# A minibinder against Selenomonas single-stranded DNA-binding protein

The binder covered a surface of β-strands and adjoining loops on the single-stranded DNA-binding protein from Selenomonas, where aromatic side chains lay among polar and charged ones. The 90-residue minibinder met this surface mainly with its first and third helices and the end of its fourth.

Target sequence: MNVVSLSGRVAQEIKLYKTSNDNHVITINLAVKSDYFKEGEEPKTEFIPVTVWGKLAENCAAHLVKGQLIEIEGRLQRRSYEKDGERCYVTDAIAEKVHFLSKPARKEEASDDKGSKKSKAKKSA

Starting binder sequence: QELITDPEVQILTAVQNLEFALEAAGKSHLRFSPDMSVAEMNRLADLAAQEPEPGIRSLARFHAGELKAELRSARGRRRIRRVARRMQAQ

The predicted pose of the binder on its target:
């Protein structure tokens, strides 16, 4: 079983991309608040790239806005690159479902407001 | 299998997230362009990796390393330029 579930806010504008193989894709940069923090400090925000393919990517690109709270359900995928003979590894999230939650406080434009200026939508969850 | 390891999408993600870090640093006018030299792309990646916000900096440092690895080969440079062109055209 390979399942991941993440909740967070869309950190940047989403743009639909069509690959050279004629596949639609987006990358969502998901701002996820960490449960770990030191006393007297705000919880850290982790920025997790989430890849979405196909019709789901088209739907997300048409409807998601910066600052939107979403939940993704999907799987993890490992990839790597080589740097000076050394392999560097990372784990990507691939969304299979995207649930659109609350929008930013403004009229469907990703704006706003006070809390968004802190940009850490929410500290601990 | 192609959906698992697509180099084009890996580069797309790297470029987008480096531009995100530049935007967070107040440098939203700086973007990767297919006409940039290797030296200019390296400098832009390094600048993005200096973003003060720790969570964004960690993301940018990873993607800067990834982009720089691609810049070291002719095939990688061609792939980056193709992605940059397609990002502008779409």
């Amino acid at each position: 079983m390979n399942v991941v579930s993440l909740s967070g806010r869309v950190a940047q504008e989403i743009k639909l991309y069509k690959t050279s193989n004629d596949n639609h894709v987006i990358t969502i940069n998901l701002a996820v608040k960490s449960d770990y923090f030191k006393e007297g400090e705000e919880p850290k925000t982790e920025f997790i790239p989430v890849t979405v393919w196909g019709k789901l990517a088209e739907n997300c690109a048409a409807h998601l806005v910066k600052g939107q709270l979403i939940e993704i359900e999907g799987r993890l995928q490992r990839r790597s690159y080589e740097k000076d003979g050394e392999r560097c590894y990372v784990t990507d999230a691939i969304a299979e479902k995207v649930h659109f939650l609350s929008k930013p406080a403004r009229k469907e434009e990703a704006s706003d407001d006070k809390g968004s200026k802190k940009s850490k939508a929410k500290k601990s969850a | 299998q192609e959906l698992i390891t697509d180099p084009e999408v890996q580069i797309l993600t790297a470029v987008q997230n480096l531009e995100f870090a530049l935007e967070a640093a107040g440098k939203s006018h700086l973007r990767f362009s297919p006409d940039m030299s290797v030296a200019e792309m390296n400098r832009l990646a390094d600048l993005a990796a200096q973003e003060p916000e720790p969570g964004i900096r960690s993301l940018a440092r990873f993607h800067a390393g990834e982009l720089k690895a691609e810049l070291r080969s002719a095939r990688g440079r061609r792939r980056i330029r193709r992605v940059a062109r397609r990002m502008q055209a779409q």

All structures and outcomes here were computed predictions, not laboratory measurements. Each step was built on and compared with the reference, meaning the best design so far, initially the starting binder. Substitutions always refer to the binder.

## Step 1: V9L

With V9L, in helix 1, predicted affinity fell sharply. Leucine touched the same target residues as valine, Val25 and Trp53, but the binder's neighboring Glu8 lost hydrogen bonds to the target's Tyr17 and Ser20 backbone. The larger side chain may have displaced the helix from a snug fit.

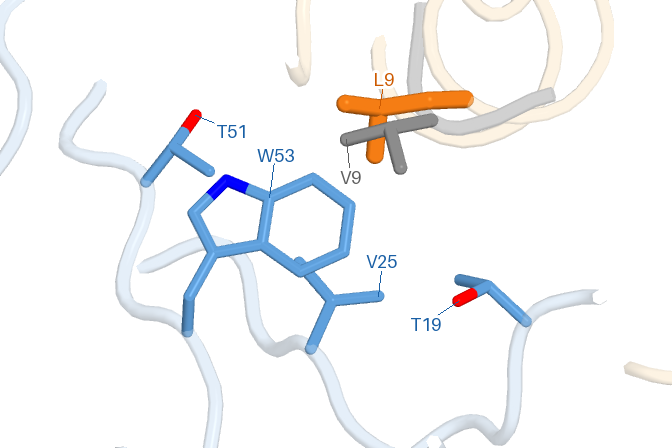
V9L near target Thr19, Val25, Thr51 and Trp53, with the old side chain gray, the new one orange and target residues blue. Here and below, any dashes link polar atoms that lie close in one sampled model; some don't hold up in repeat predictions, and the text doesn't count them.

## Step 2: T13Q

T13Q, also in helix 1, was predicted to be neutral. Glutamine gave up threonine's hydrogen bond to target Thr27, but reached farther to bond with Thr51 and Arg79 and touch Pro49. One set of polar contacts apparently compensated for the other, and the reference kept threonine.

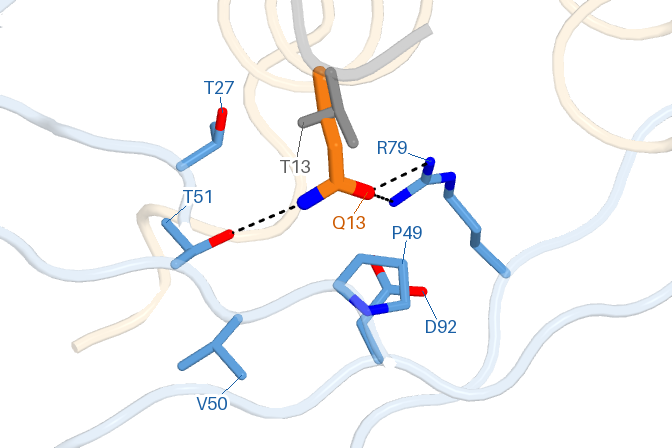
T13Q with target Thr27, Pro49, Thr51 and Arg79.

## Step 3: E8D

The modelled interaction got much weaker with E8D. From helix 1, glutamate had hydrogen-bonded to the target's Tyr17 and Ser20 and rested against Thr19. Aspartate, equally charged but one carbon shorter, retained only a bond to Ser20, suggesting that reach mattered.

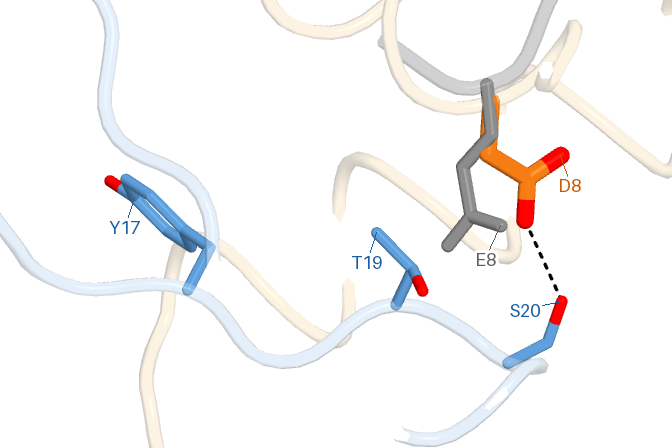
E8D beside target Tyr17, Thr19 and Ser20.

## Step 4: Q16L and F20L

Together, Q16L and F20L in helix 1 were predicted to be deleterious. Position 16 kept its backbone hydrogen bond to target Gln12, while Leu20 lost the phenylalanine's contacts with target Ala11 and Phe47. Losing the broad aromatic ring was a plausible cause, although neither substitution was tested alone.

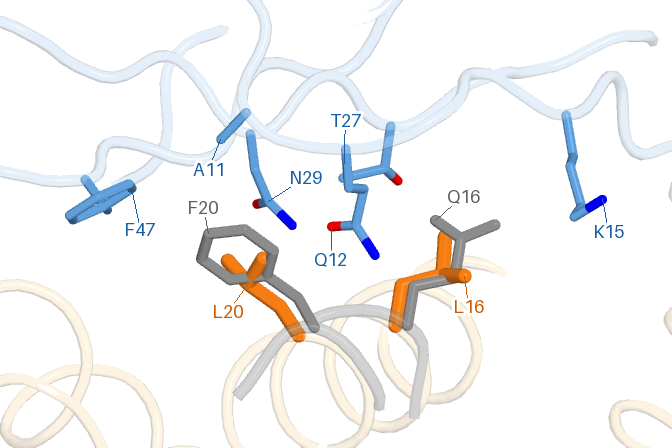
Q16L and F20L near target Ala11, Gln12, Asn29 and Phe47.

## Step 5: V83M

The modelled interface deteriorated with V83M, in helix 4. Valine had only grazed target Tyr17, whereas the longer methionine lay against it. The added contact did not explain the decline.

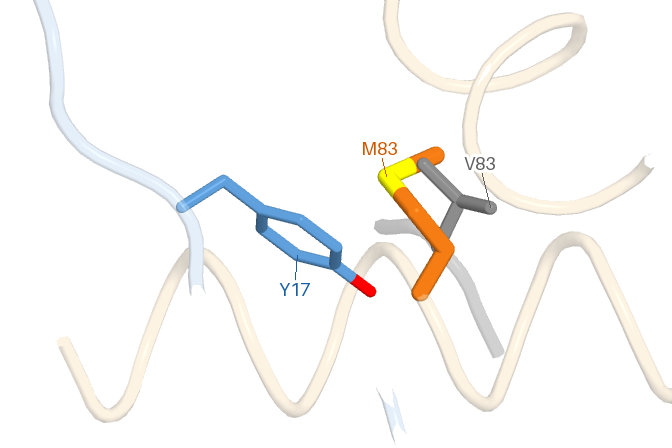
V83M next to target Tyr17.

## Step 6: R86I

R86I, farther along helix 4, left predicted affinity essentially unchanged. Isoleucine still touched target Tyr17 but could not make arginine's hydrogen bonds to the backbone of Lys18 and Thr19. New bonds from binder Gln16 and Gln90 to the target backbone may have offset this. Arg86 stayed.

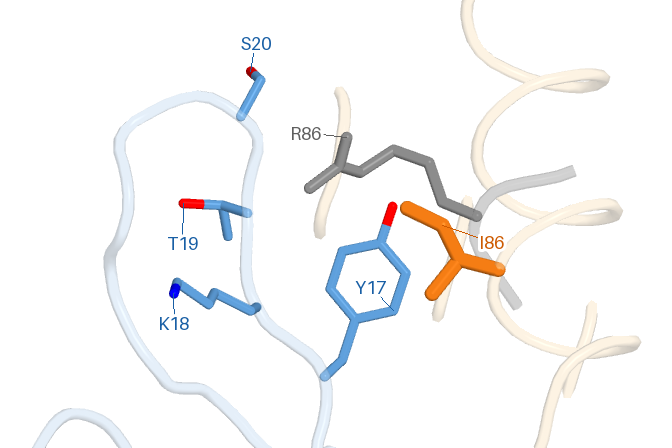
R86I with target Tyr17, Lys18, Thr19 and Ser20.

## Step 7: L3K and E8D

Combining L3K, in the N-terminal loop, with E8D made the modelled interaction weaker. Lysine lay on target Trp53 as leucine had, while Asp8 held Tyr17 but lost Thr19 and Ser20. The setback was smaller than with E8D alone, so lysine may have softened it, but aspartate again failed to span both hydrogen-bond partners.

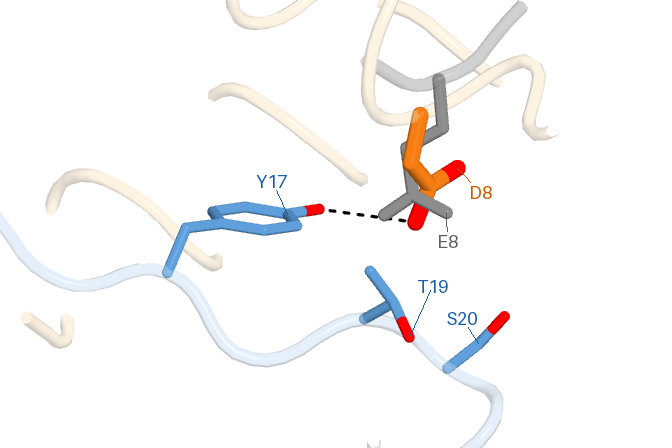
The E8D substitution of this pair, near target Tyr17, Thr19 and Ser20.

## Step 8: E8S

Predicted affinity fell steeply with E8S. Short, uncharged serine made none of glutamate's hydrogen bonds and scarcely reached target Tyr17. Binder Thr13, Gln16 and Met87 also lost contacts, as though Glu8 had helped seat the whole binder.

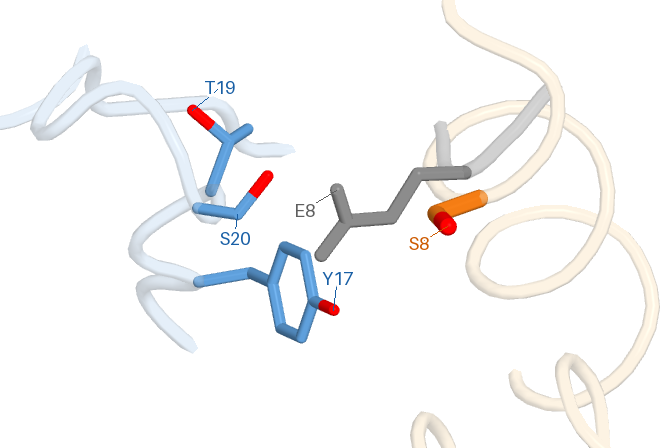
E8S facing target Tyr17, Thr19 and Ser20.

## Step 9: L3F

L3F improved the modelled interface, and this design became the reference. Leucine had rested on target Trp53, yet phenylalanine only brushed it, so the contacts offered no explanation for the gain.

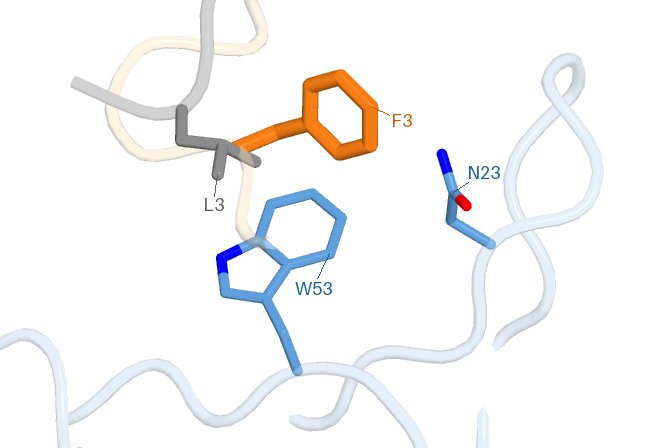
L3F near target Asn23 and Trp53.

## Step 10: L59A

L59A, in helix 3, was predicted to be deleterious. Leucine had covered target Pro49, while alanine made no consistent contact. Binder Val9 also lost target Val25, and Thr13 lost Thr27, suggesting that leucine's nonpolar bulk helped position helix 1 as well.

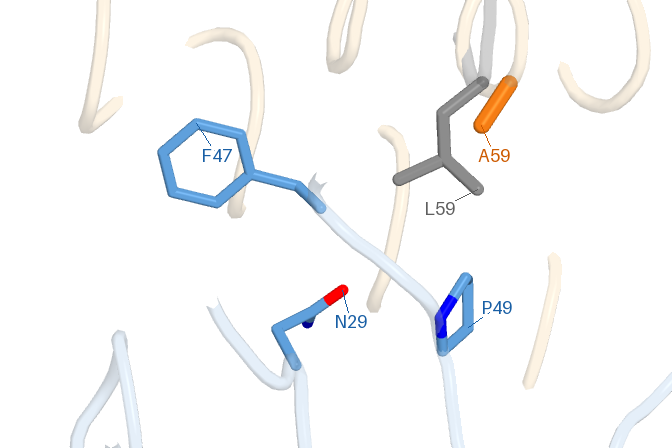
L59A with target Asn29, Phe47 and Pro49.

## Step 11: E8L

The modelled interface deteriorated severely with E8L. The binder could no longer be placed reliably, so no new contacts could be read. Leucine's side chain cannot hydrogen-bond, which probably left it unable to replace glutamate at target Tyr17 and Ser20.

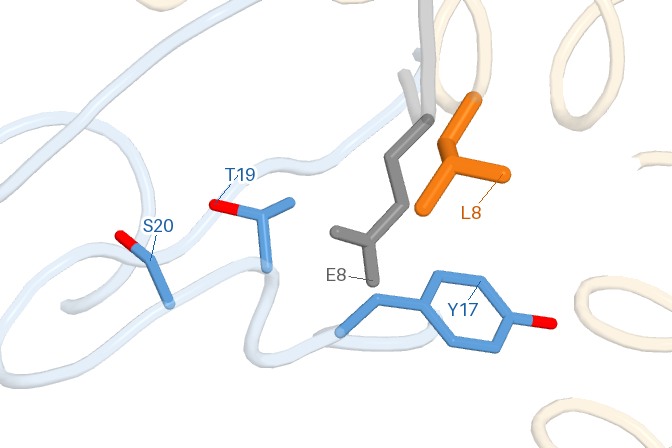
E8L and target Tyr17, Thr19 and Ser20.

## Step 12: I4E and V9F

Pairing I4E, in the N-terminal loop, with V9F made the modelled interaction far weaker. Glu4 gained a salt bridge to target Arg75, and Phe9 added Thr51 to valine's contacts, but binder Thr13 and Gln16 lost their hydrogen bonds to the target. Crowding at position 9 would fit both this result and V9L, though I4E could have contributed.

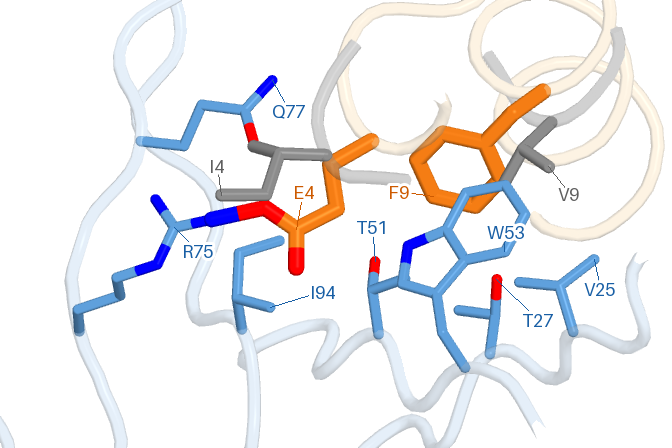
I4E and V9F among target Val25, Thr51, Trp53, Arg75 and Gln77.

## Step 13: E8D and Q16E

E8D with Q16E was predicted to be strongly deleterious. No dependable binding arrangement emerged, leaving the new contacts unknown. Shortening Glu8 had already been very costly alone, so little could be inferred about the added charge at position 16.

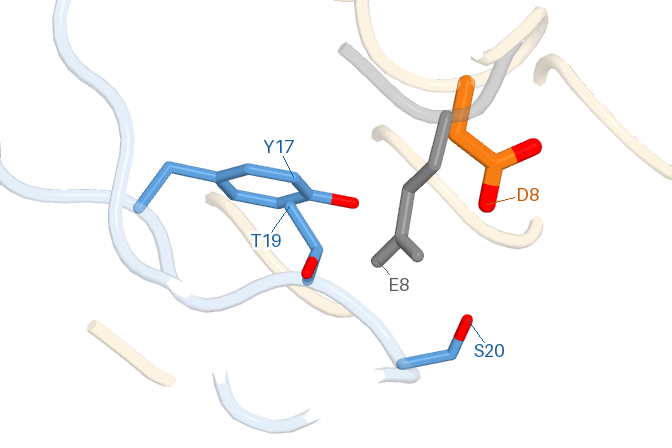
The E8D substitution of this pair, with target Tyr17, Thr19 and Ser20.

## Step 14: Q10Y

Predicted affinity rose with Q10Y, in helix 1, and the substitution was carried forward. Both side chains lay against target Arg79, but an aromatic ring offers arginine a broader surface and possibly a cation–π interaction. Binder Thr5, Thr13 and Leu59 gained contacts with target Gln77, Pro49 and Phe47, respectively, while binder Phe62 lost several.

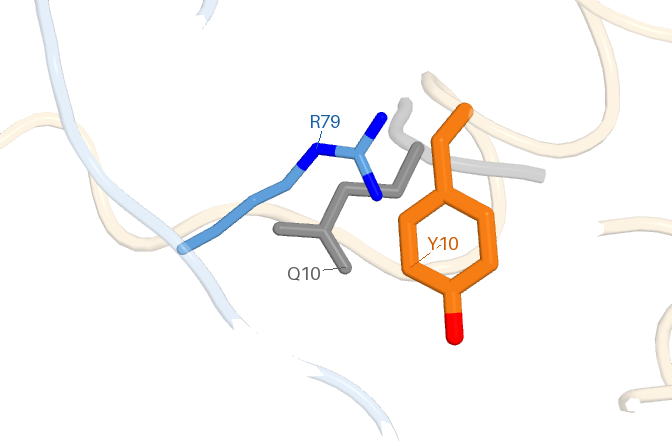
Q10Y beside target Arg79.

## Step 15: F3L and P7E

F3L together with P7E, in helix 1, made the modelled interaction stronger, giving a new reference. Position 3 moved from target Arg75 and Gln77 to Thr19 and Ser20. Binder Ile4 formed a backbone-to-backbone hydrogen bond with Ser20, and Asp6 bonded to target Thr19 and Asn21, while Glu8 lost its contact with Thr19 and its bond to Tyr17.

Neither proline nor glutamate at position 7 touched the target consistently. Removing the rigid proline may have let the N-terminus rearrange, but the two substitutions were not separated in this background.

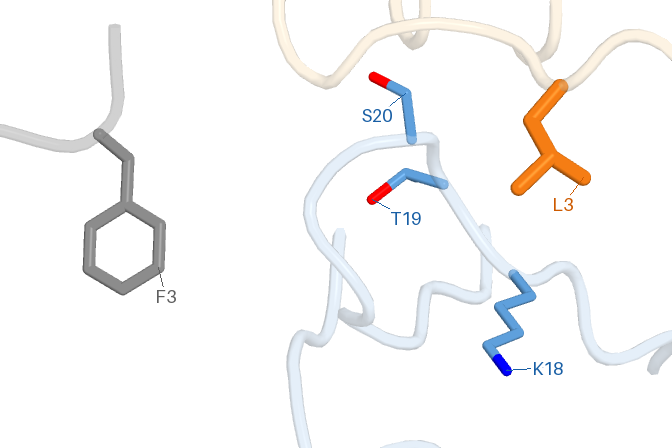
F3L near target Lys18, Thr19 and Ser20, with the old binder laid onto the new pose.

## Step 16: L3Q

L3Q made no appreciable difference to the modelled interface. Glutamine lay against target Thr19 and Ser20 just as leucine had, suggesting that this polar patch did not require a hydrophobic partner. The reference kept leucine.

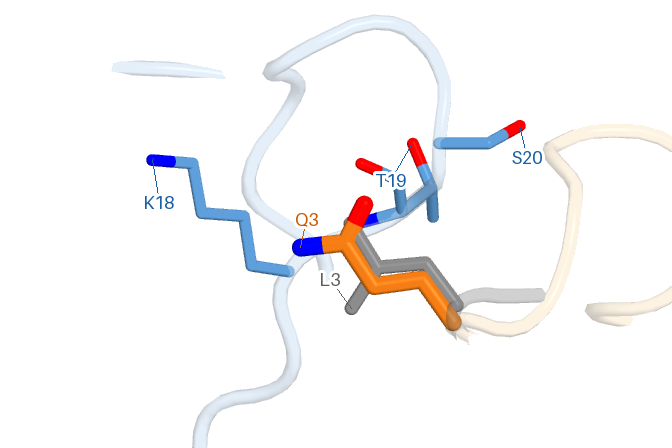
L3Q with target Lys18, Thr19 and Ser20.

## Step 17: Q90L

Predicted affinity held steady with Q90L, at the binder's C-terminus. Leucine preserved the contacts with target Lys15 and Tyr17 but lost the hydrogen bond to the Leu16 backbone, which apparently contributed little. Gln90 was retained.

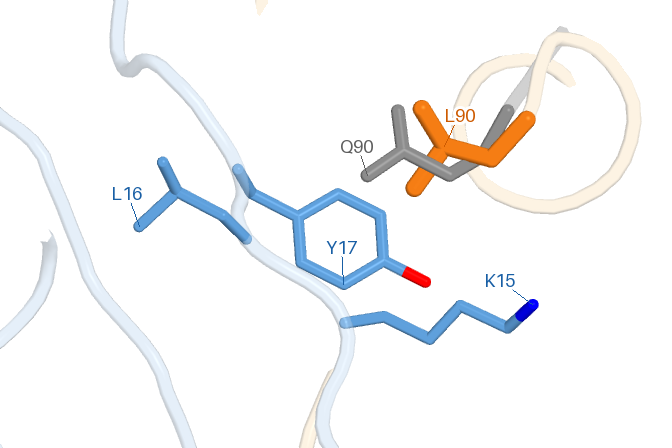
Q90L alongside target Lys15, Leu16 and Tyr17.

## Step 18: H29D and R31K

The loop substitutions H29D and R31K were jointly predicted to be neutral. Neither position made lasting contact with the target before or after, which probably explained the tolerance. They were not adopted.

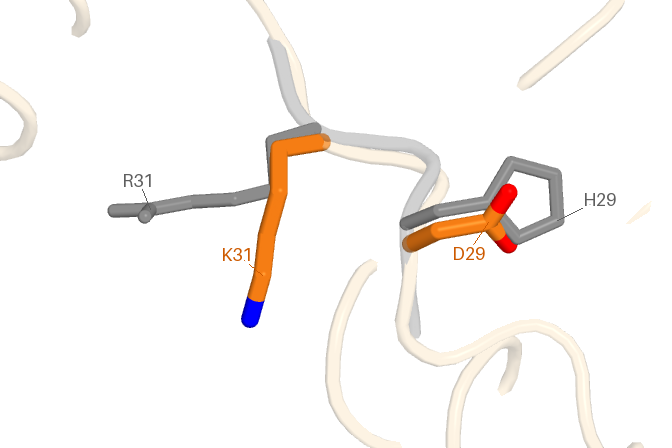
H29D and R31K, with no target residue close enough to be drawn.

## The final design

The best design came from step 15. With position 3 back to leucine, it differed from the start only by P7E and Q10Y. Its modelled interface was much improved over the starting one and was predicted with confidence.

Final binder sequence: QELITDEEVYILTAVQNLEFALEAAGKSHLRFSPDMSVAEMNRLADLAAQEPEPGIRSLARFHAGELKAELRSARGRRRIRRVARRMQAQ

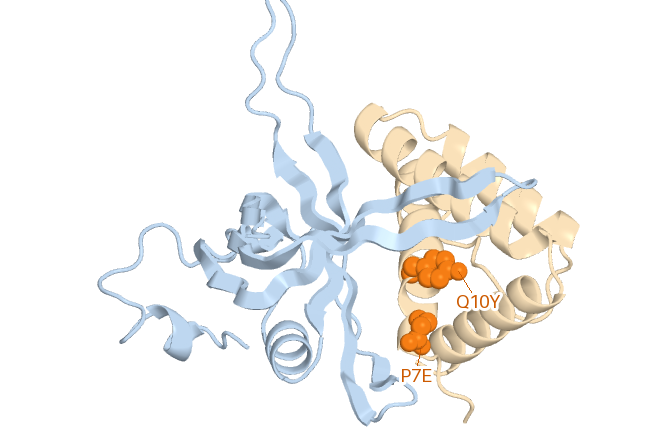
The final complex, with the target pale blue, the binder pale orange and side chains that differ from the start as orange spheres.

## What this target wants from a binder

The predictions favored a closely seated helix 1, with compact valine at position 9 against target Val25 and Trp53, tyrosine at 10 against Arg79, and a polar residue at 13 near Thr27. They also favored glutamate at 8: every replacement fared worse, although all were tried before the N-terminus rearranged and Glu8 ceased to be a main contact. In the final model, the binder's Ile4 backbone and Asp6 held the target's Thr19–Asn21 segment.

Large nonpolar side chains were favored around target Phe47 and Pro49, namely binder Leu59 and probably Phe20. Binder Leu12 and Met87 covered target Tyr17, and binder Glu66 and Arg72 formed salt bridges with target Arg79 and Asp84, though these four were never varied. Binder positions 3, 29, 31, 86 and 90 tolerated some change.

The predictions argued against enlarging Val9, putting methionine at 83, trimming Leu59, and making position 8 shorter or nonpolar. Extra contacts at one position were no guarantee of higher predicted affinity, especially when neighboring residues lost theirs.